Side-chain choices for a minibinder against a HypC-family hydrogenase chaperone

The chemical problem at this site is to cover nonpolar side chains spread over helices, strands and loops while accommodating the charges and exposed backbone among them. The target is a HypC/HybG/HupF family hydrogenase formation chaperone from Pseudomonadota, and the binder is a helical miniprotein of 86 residues. All structures and outcomes here are computed predictions, not experimental measurements.

Target sequence: MCIGIPMQLVEPRGEMAVCQGMGRTALVDLMLVGEQPVGSWLLVFLDTAREVLTAEHARQINDALLAVNLAMQGETQLDDLFADLVNREPQLPAFLR

Starting binder: MSEEEKEFYKLMNVGEELLERLIHVIPILLEELGLSEEEVVDILEKFFENYLLKTKKYKSEKVKELAKKIFREAVREEIEEYKKAR

A model of the two together, with the target as the first chain:
């Protein structure tokens, strides 16, 4: 998984696009992912789209960023982000099964 | 494999999955917020500590502390990989 933040494509600009995410707007290079429709979620690093995200995957990453911001403010209830993990029995890694 | 060893590997597996979900915040914490490496490690470990507190899926305090130590190292490794790639 590449490092980056989710940004949503707002307006195409040829090989670039105006995108929004995490309270910022940026002109994003689409060279690596190609032309994308308005509303596409992109994983953006150094103003370059590194991969196209599903809406669900973008939501998961955005939720992680929100949770970290809350943790930095001293919030201790972090359960909503990871409820599926908390409610699941931990498994041995695949290489030990 | 002993039950204690299975418990440890299960906690490591949880930690790895948790870190995969949190990895994308590392550049933001370092670059936008200007946090130190250790501050980033401390913040991300809070999520693993919350998991351990909520679930108590361990019986050995030794296993718990080792899993936390390994989680912290995993975060440091991701920070180093990010710094090499930027």
């Amino acid at each position: 998984m590449c490092i980056g933040i989710p940004m949503q494509l707002v307006e195409p600009r040829g090989e670039m696009a105006v995108c929004q995410g995490m309270g910022r707007t940026a002109l994003v290079d689409l060279m690596l992912v190609g032309e994308q429709p308005v509303g596409s979620w992109l994983l953006v690093f150094l103003d370059t789209a590194r991969e196209v995200l599903t809406a669900e995957h973008a939501r998961q990453i955005n939720d992680a960023l929100l949770a970290v911001n809350l943790a930095m403010q001293g919030e201790t209830q972090l359960d909503d982000l990871f409820a599926d993990l908390v409610n699941r029995e931990p498994q041995l890694p695949a290489f030990l099964r | 494999m002993s039950e204690e060893e299975k418990e440890f590997y299960k906690l490591m597996n949880v930690g790895e999955e948790l870190l995969e979900r949190l990895i994308h915040v590392i550049p933001i914490l370092l670059e936008e917020l200007g946090l130190s490496e250790e501050e980033v490690v401390d913040i991300l470990e809070k999520f693993f500590e919350n998991y351990l507190l909520k679930t108590k899926k361990y019986k050995s305090e030794k296993v718990k502390e080792l899993a936390k130590k390994i989680f912290r190292e995993a975060v440091r490794e991701e920070i180093e990989e990010y710094k090499k790639a930027r």

The binder's first helix supplies most of the interface, running from the target's C-terminal loop across its helical surface to its N-terminus. The second helix lies alongside, and the third adds a small contact. Each variant is a single mutation of the working design, meaning the best design so far, and is compared with it.

1. Tyr51 to Val. In the binder's second helix, the tyrosine rests against target Leu85 and Val86. The predicted effect of the mutation is to strengthen binding greatly, and this variant becomes the working design. Val51 meets target Phe82 instead, while binder Arg21 trades Phe82 for Gln60 and Leu85, and binder Ile23 reaches target Ile3. A few other contacts drop out. Such scattered changes suggest that removing the bulky ring lets the whole binder settle more comfortably.

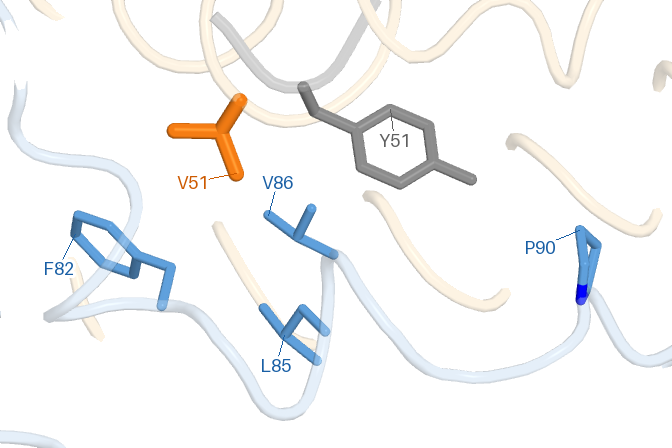
Tyr51 to Val, with the old side chain in gray, the new one in orange and target Phe82, Leu85, Val86 and Pro90 in blue. Dashes in these pictures mark polar contacts in a single prediction; the description keeps to bonds found in a majority of the models.

2. Ile26 to Trp. This isoleucine in the binder's first helix has no lasting contact with the target. The mutation is likely a major setback and is not kept. The variant cannot be placed on the target reliably, so there are no contacts to interpret. One possibility is that the large indole disturbs the packing of the binder's own helices.

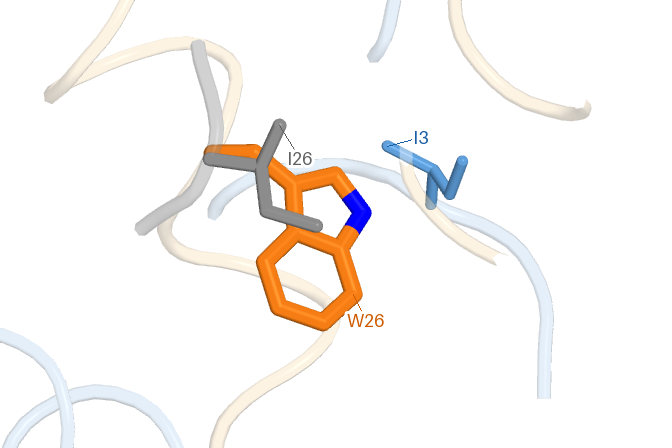
Ile26 to Trp, shown with target Ile3.

3. Arg21 to Glu. From the first helix, the arginine forms a salt bridge with target Asp84, touches Gln60 and Leu85, and lies near the like charge of Arg88. With glutamate, the binder likely ranks far below the working design, so arginine stays. No dependable binding geometry emerges. Reversing the charge probably turns attraction to Asp84 into repulsion, and any relief near Arg88 seems unable to compensate.

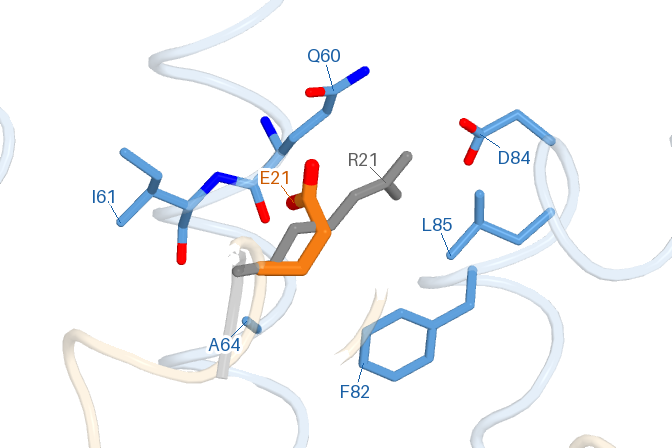
Arg21 to Glu, overlaid on the working design's pose, with target Gln60, Phe82, Asp84 and Leu85.

4. Arg86 to Tyr. The binder's last residue makes no steady contact with the target. The tyrosine variant is predicted to stick less well than the working design and is set aside. Tyr86 does not engage the target either, and the only new contact is between binder His24 and target Gly4. The contacts do not explain this loss.

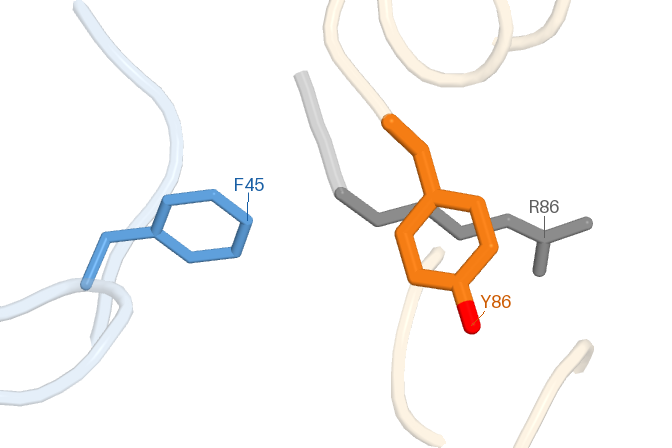
Arg86 to Tyr, shown with target Phe45.

5. Leu18 to Ile. This first-helix leucine sits against the hydrophobic pair of target Phe82 and Leu85. What the mutation does to modelled binding is weaken it sharply, so leucine is retained. The prediction gives no trustworthy arrangement of the complex. Isoleucine has the same volume as leucine but branches next to the backbone, so shape is the likely problem, whether at the interface or within the helix.

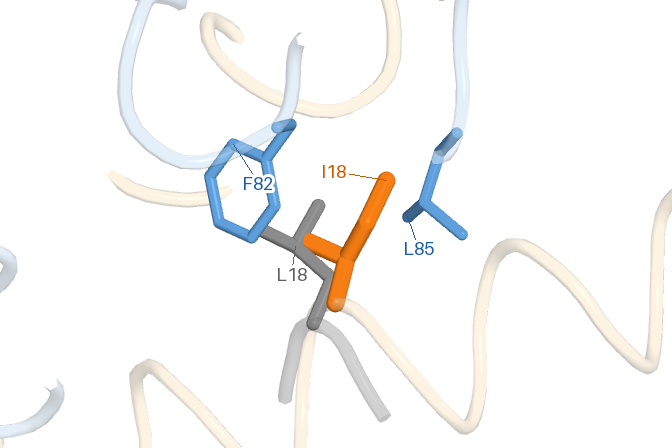
Leu18 to Ile, shown with target Phe82 and Leu85.

6. Asn13 to Trp. The asparagine, also in the first helix, hydrogen-bonds to the backbone of target Gln91 and leans on Pro93. This mutation is likely a large step backward and is dropped. Trp13 only grazes Gln91, while binder Lys10 loses target Gln91 and binder Val14 loses target Leu85. Binder Val51 gains contacts, but these apparently cannot replace a compact polar group that holds the target's loop by its backbone.

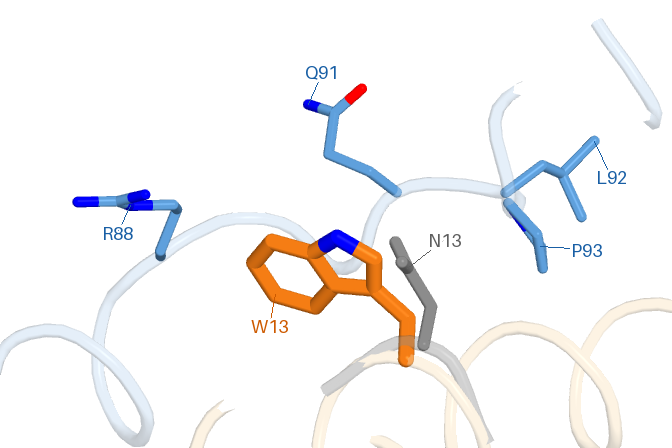
Asn13 to Trp, shown with target Arg88, Gln91, Leu92 and Pro93.

7. Val25 to Ala. The valine points from the first helix toward Leu65 and Val68 on a target helix. With alanine, the binder is expected to rank far above the working design, and the variant takes over that role. Ala25 touches only Val68, but binder Leu29 and Ile43 now reach target Met72, and binder Leu19 meets target Met1. A smaller side chain plausibly lets the helices sit closer, and alanine's strong helix preference may help too.

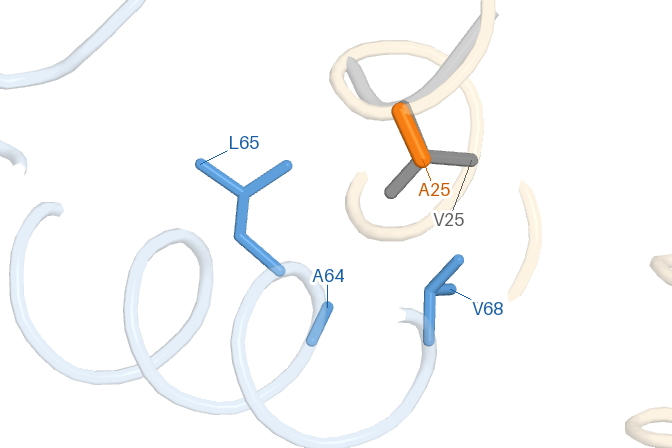
Val25 to Ala, shown with target Ala64, Leu65 and Val68.

8. Phe47 to Val. This second-helix ring contacts target Ala67, Val68, Ala71, Leu78 and Phe82. The binder bearing valine is predicted to hold the target better than the working design, so Val47 is carried forward with Val51 and Ala25. Valine keeps all of those partners except Ala71. Among several shifts elsewhere, binder Leu22 gains target Ala64 and binder Arg21 regains target Phe82. The patch seems to suit an aliphatic group better than a bulky ring.

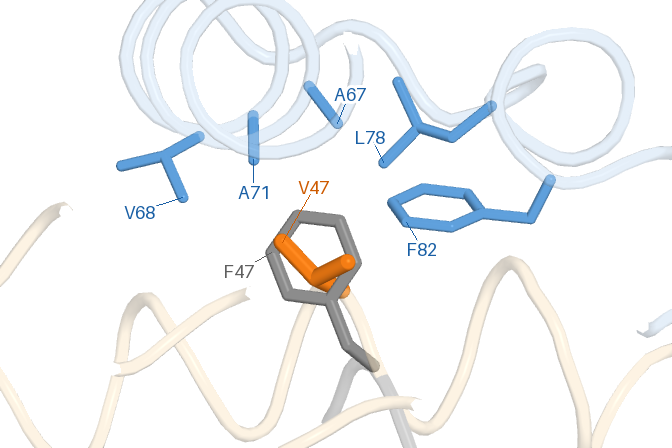
Phe47 to Val, shown with target Ala67, Val68, Ala71, Leu78 and Phe82.

9. Tyr58 to Met. In the loop after the binder's second helix, the tyrosine just brushes target Pro90. The mutation leaves predicted binding about where it is, and the working design is unchanged. Met58 has no persistent target contact. Binder Thr55 picks up target Asp79 and Val86, while binder Lys57 loses its hydrogen bond to Val86, so small gains and losses may cancel.

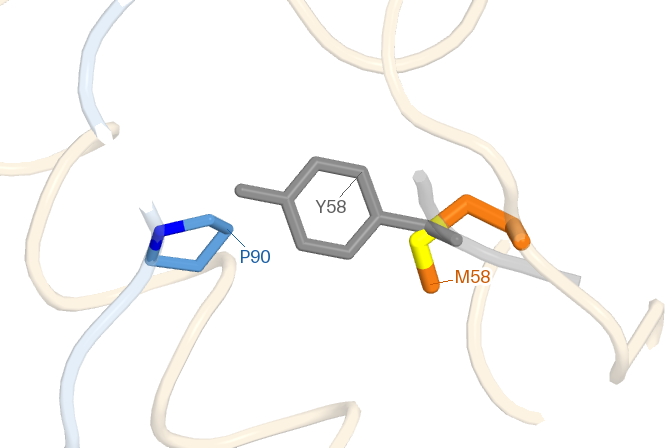
Tyr58 to Met, shown with target Pro90.

10. Leu18 to Lys. The binder's leucine still lies against target Phe82 and Leu85. Lysine is likely a severe setback and is not adopted. It reaches both residues, but binder Val14 loses Leu85 and binder Arg21 loses Phe82. The probable cost is placing a charged group in a greasy patch. Taken with the isoleucine variant, this suggests that the position needs both leucine's shape and its nonpolar character.

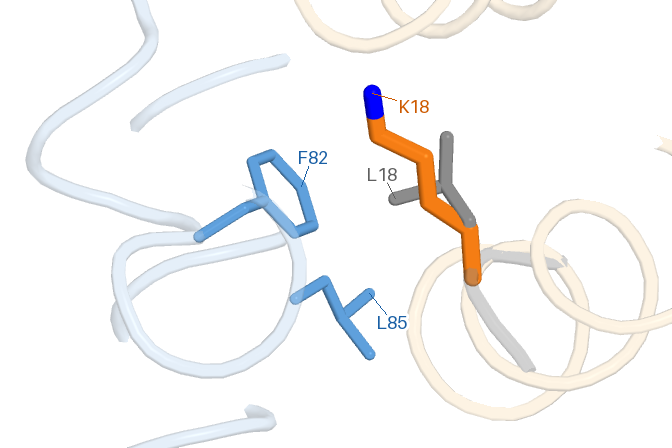
Leu18 to Lys, shown with target Phe82 and Leu85.

11. Leu29 to Ile. Late in the first helix, this leucine touches target Val68 and Met72. With isoleucine, the binder likely ranks alongside the working design, which keeps its leucine. Ile29 holds Val68 but lets go of Met72, and binder Ile28 gains target Leu65. This part of the interface appears to tolerate a change in branching that position 18 does not.

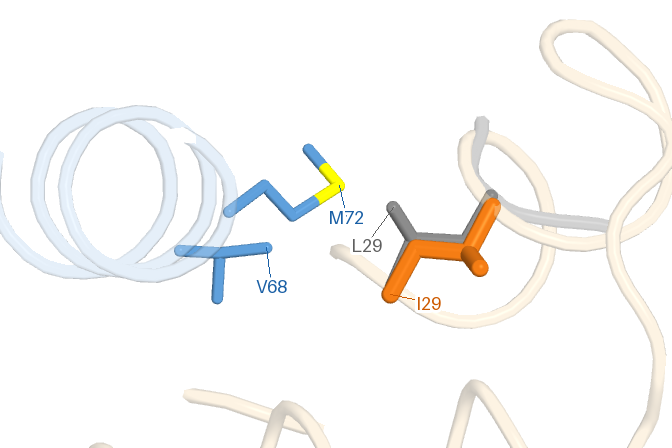
Leu29 to Ile, shown with target Val68 and Met72.

12. Lys54 to Asn. In the working design, this second-helix lysine makes only glancing contact with target Thr76. The asparagine variant is predicted to stick about equally well and is not carried forward. Asn54 has no stable partner on the target, and nothing else changes. The starting design's salt bridge from Lys54 to target Asp79 is already absent, so there is probably little to lose.

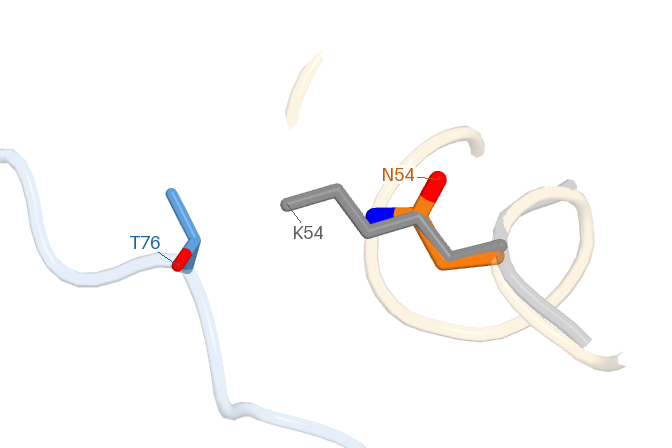
Lys54 to Asn, shown with target Thr76.

13. Val47 to Ile. The binder's valine contacts target Ala67, Val68, Leu78 and Phe82. The mutation leaves computed binding essentially as it is, and valine stays. Ile47 exchanges Ala67 for Ala71 and keeps the rest, while binder Leu44 loses target Val68. There seems to be room for an extra carbon here, with no evident reward for supplying it.

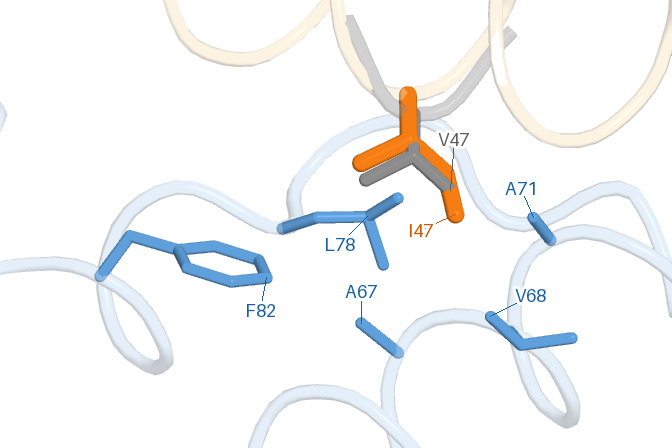
Val47 to Ile, shown with target Ala67, Val68, Ala71, Leu78 and Phe82.

14. Lys57 to Leu. This binder loop residue hydrogen-bonds to the backbone of target Val86 and Arg88 and rests on Pro90. The mutation is likely a wash, so lysine remains. Leu57 keeps the Pro90 contact without the hydrogen bonds. Those bonds may be worth little because water competes for them at the edge of an interface.

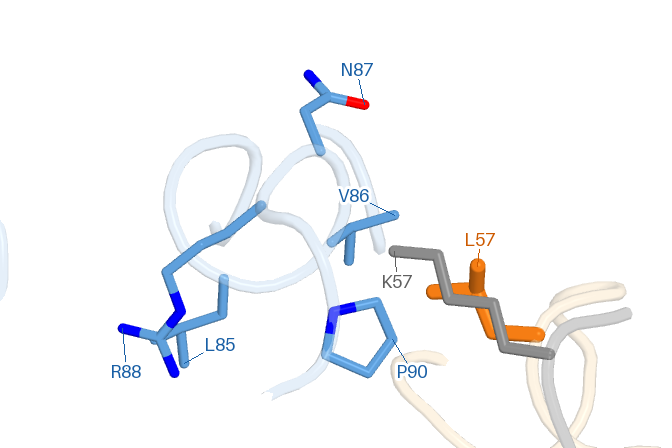
Lys57 to Leu, shown with target Leu85, Val86, Asn87, Arg88 and Pro90.

15. His24 to Asn. The first-helix histidine nestles among target Met1, Ile3, Leu43 and Ile61 and hydrogen-bonds to the backbone of Gly4. With asparagine, the binder likely falls far below the working design, and histidine is kept. Asn24 preserves the hydrogen bond but, of the nonpolar partners, touches only Ile61. Binder Pro27 also loses target Phe45. The inference is that the ring's packing matters, and that the hydrogen bond alone is not enough.

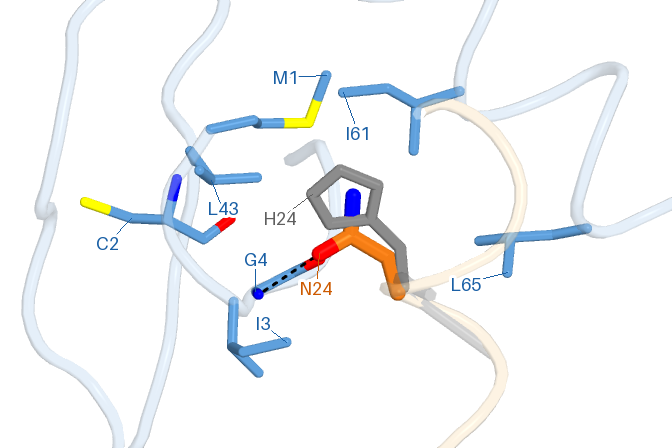
His24 to Asn, shown with target Met1, Ile3, Gly4, Leu43 and Ile61.

16. Ala25 to Gly. The binder's alanine sets its methyl group against target Val68. The glycine variant is expected to bind about as well as the working design, which stays in place. Gly25 only skims target Leu65, and binder Leu44 and Val47 both lose Val68. Since alanine and glycine fare alike and valine fares worse, being small probably matters more here than any particular contact.

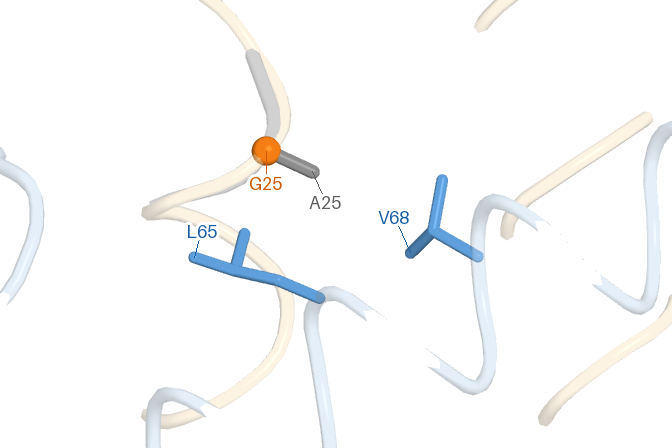
Ala25 to Gly, shown with target Leu65 and Val68.

The best design overall combines Tyr51 to Val, Val25 to Ala and Phe47 to Val. It is predicted to bind far better than the start, and its interface is modelled with confidence.

Final binder: MSEEEKEFYKLMNVGEELLERLIHAIPILLEELGLSEEEVVDILEKVFENVLLKTKKYKSEKVKELAKKIFREAVREEIEEYKKAR

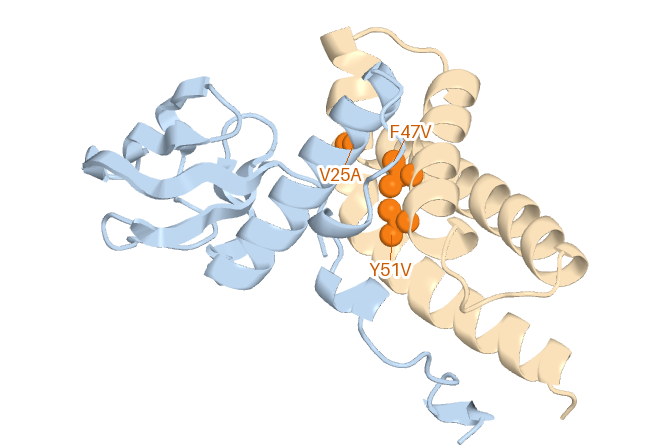
The final complex, with the target in pale blue, the binder in pale orange and binder Ala25, Val47 and Val51 as orange spheres.

The predictions favor a first helix with a few closely matched side chains. These are leucine at binder position 18 against target Phe82 and Leu85, arginine at 21 beside target Asp84, histidine at 24 among the nonpolar residues around the target's N-terminus, and asparagine at 13 bonded to the backbone of target Gln91. Facing the target surface around Val68 and Phe82, they favor modest size: alanine or glycine at binder position 25, valine or isoleucine at 47, and valine at 51. Binder positions 29, 54, 57 and 58 each tolerate the one replacement tried.

On the same predicted evidence, avoid the aromatic rings at binder positions 47 and 51, valine at 25, and tryptophan at 13 or 26. Isoleucine or lysine at 18, a negative charge at 21, asparagine at 24 and tyrosine at 86 are also disfavored. This target appears to want its anchoring contacts kept intact, with the neighboring side chains small enough to let the helices fit together.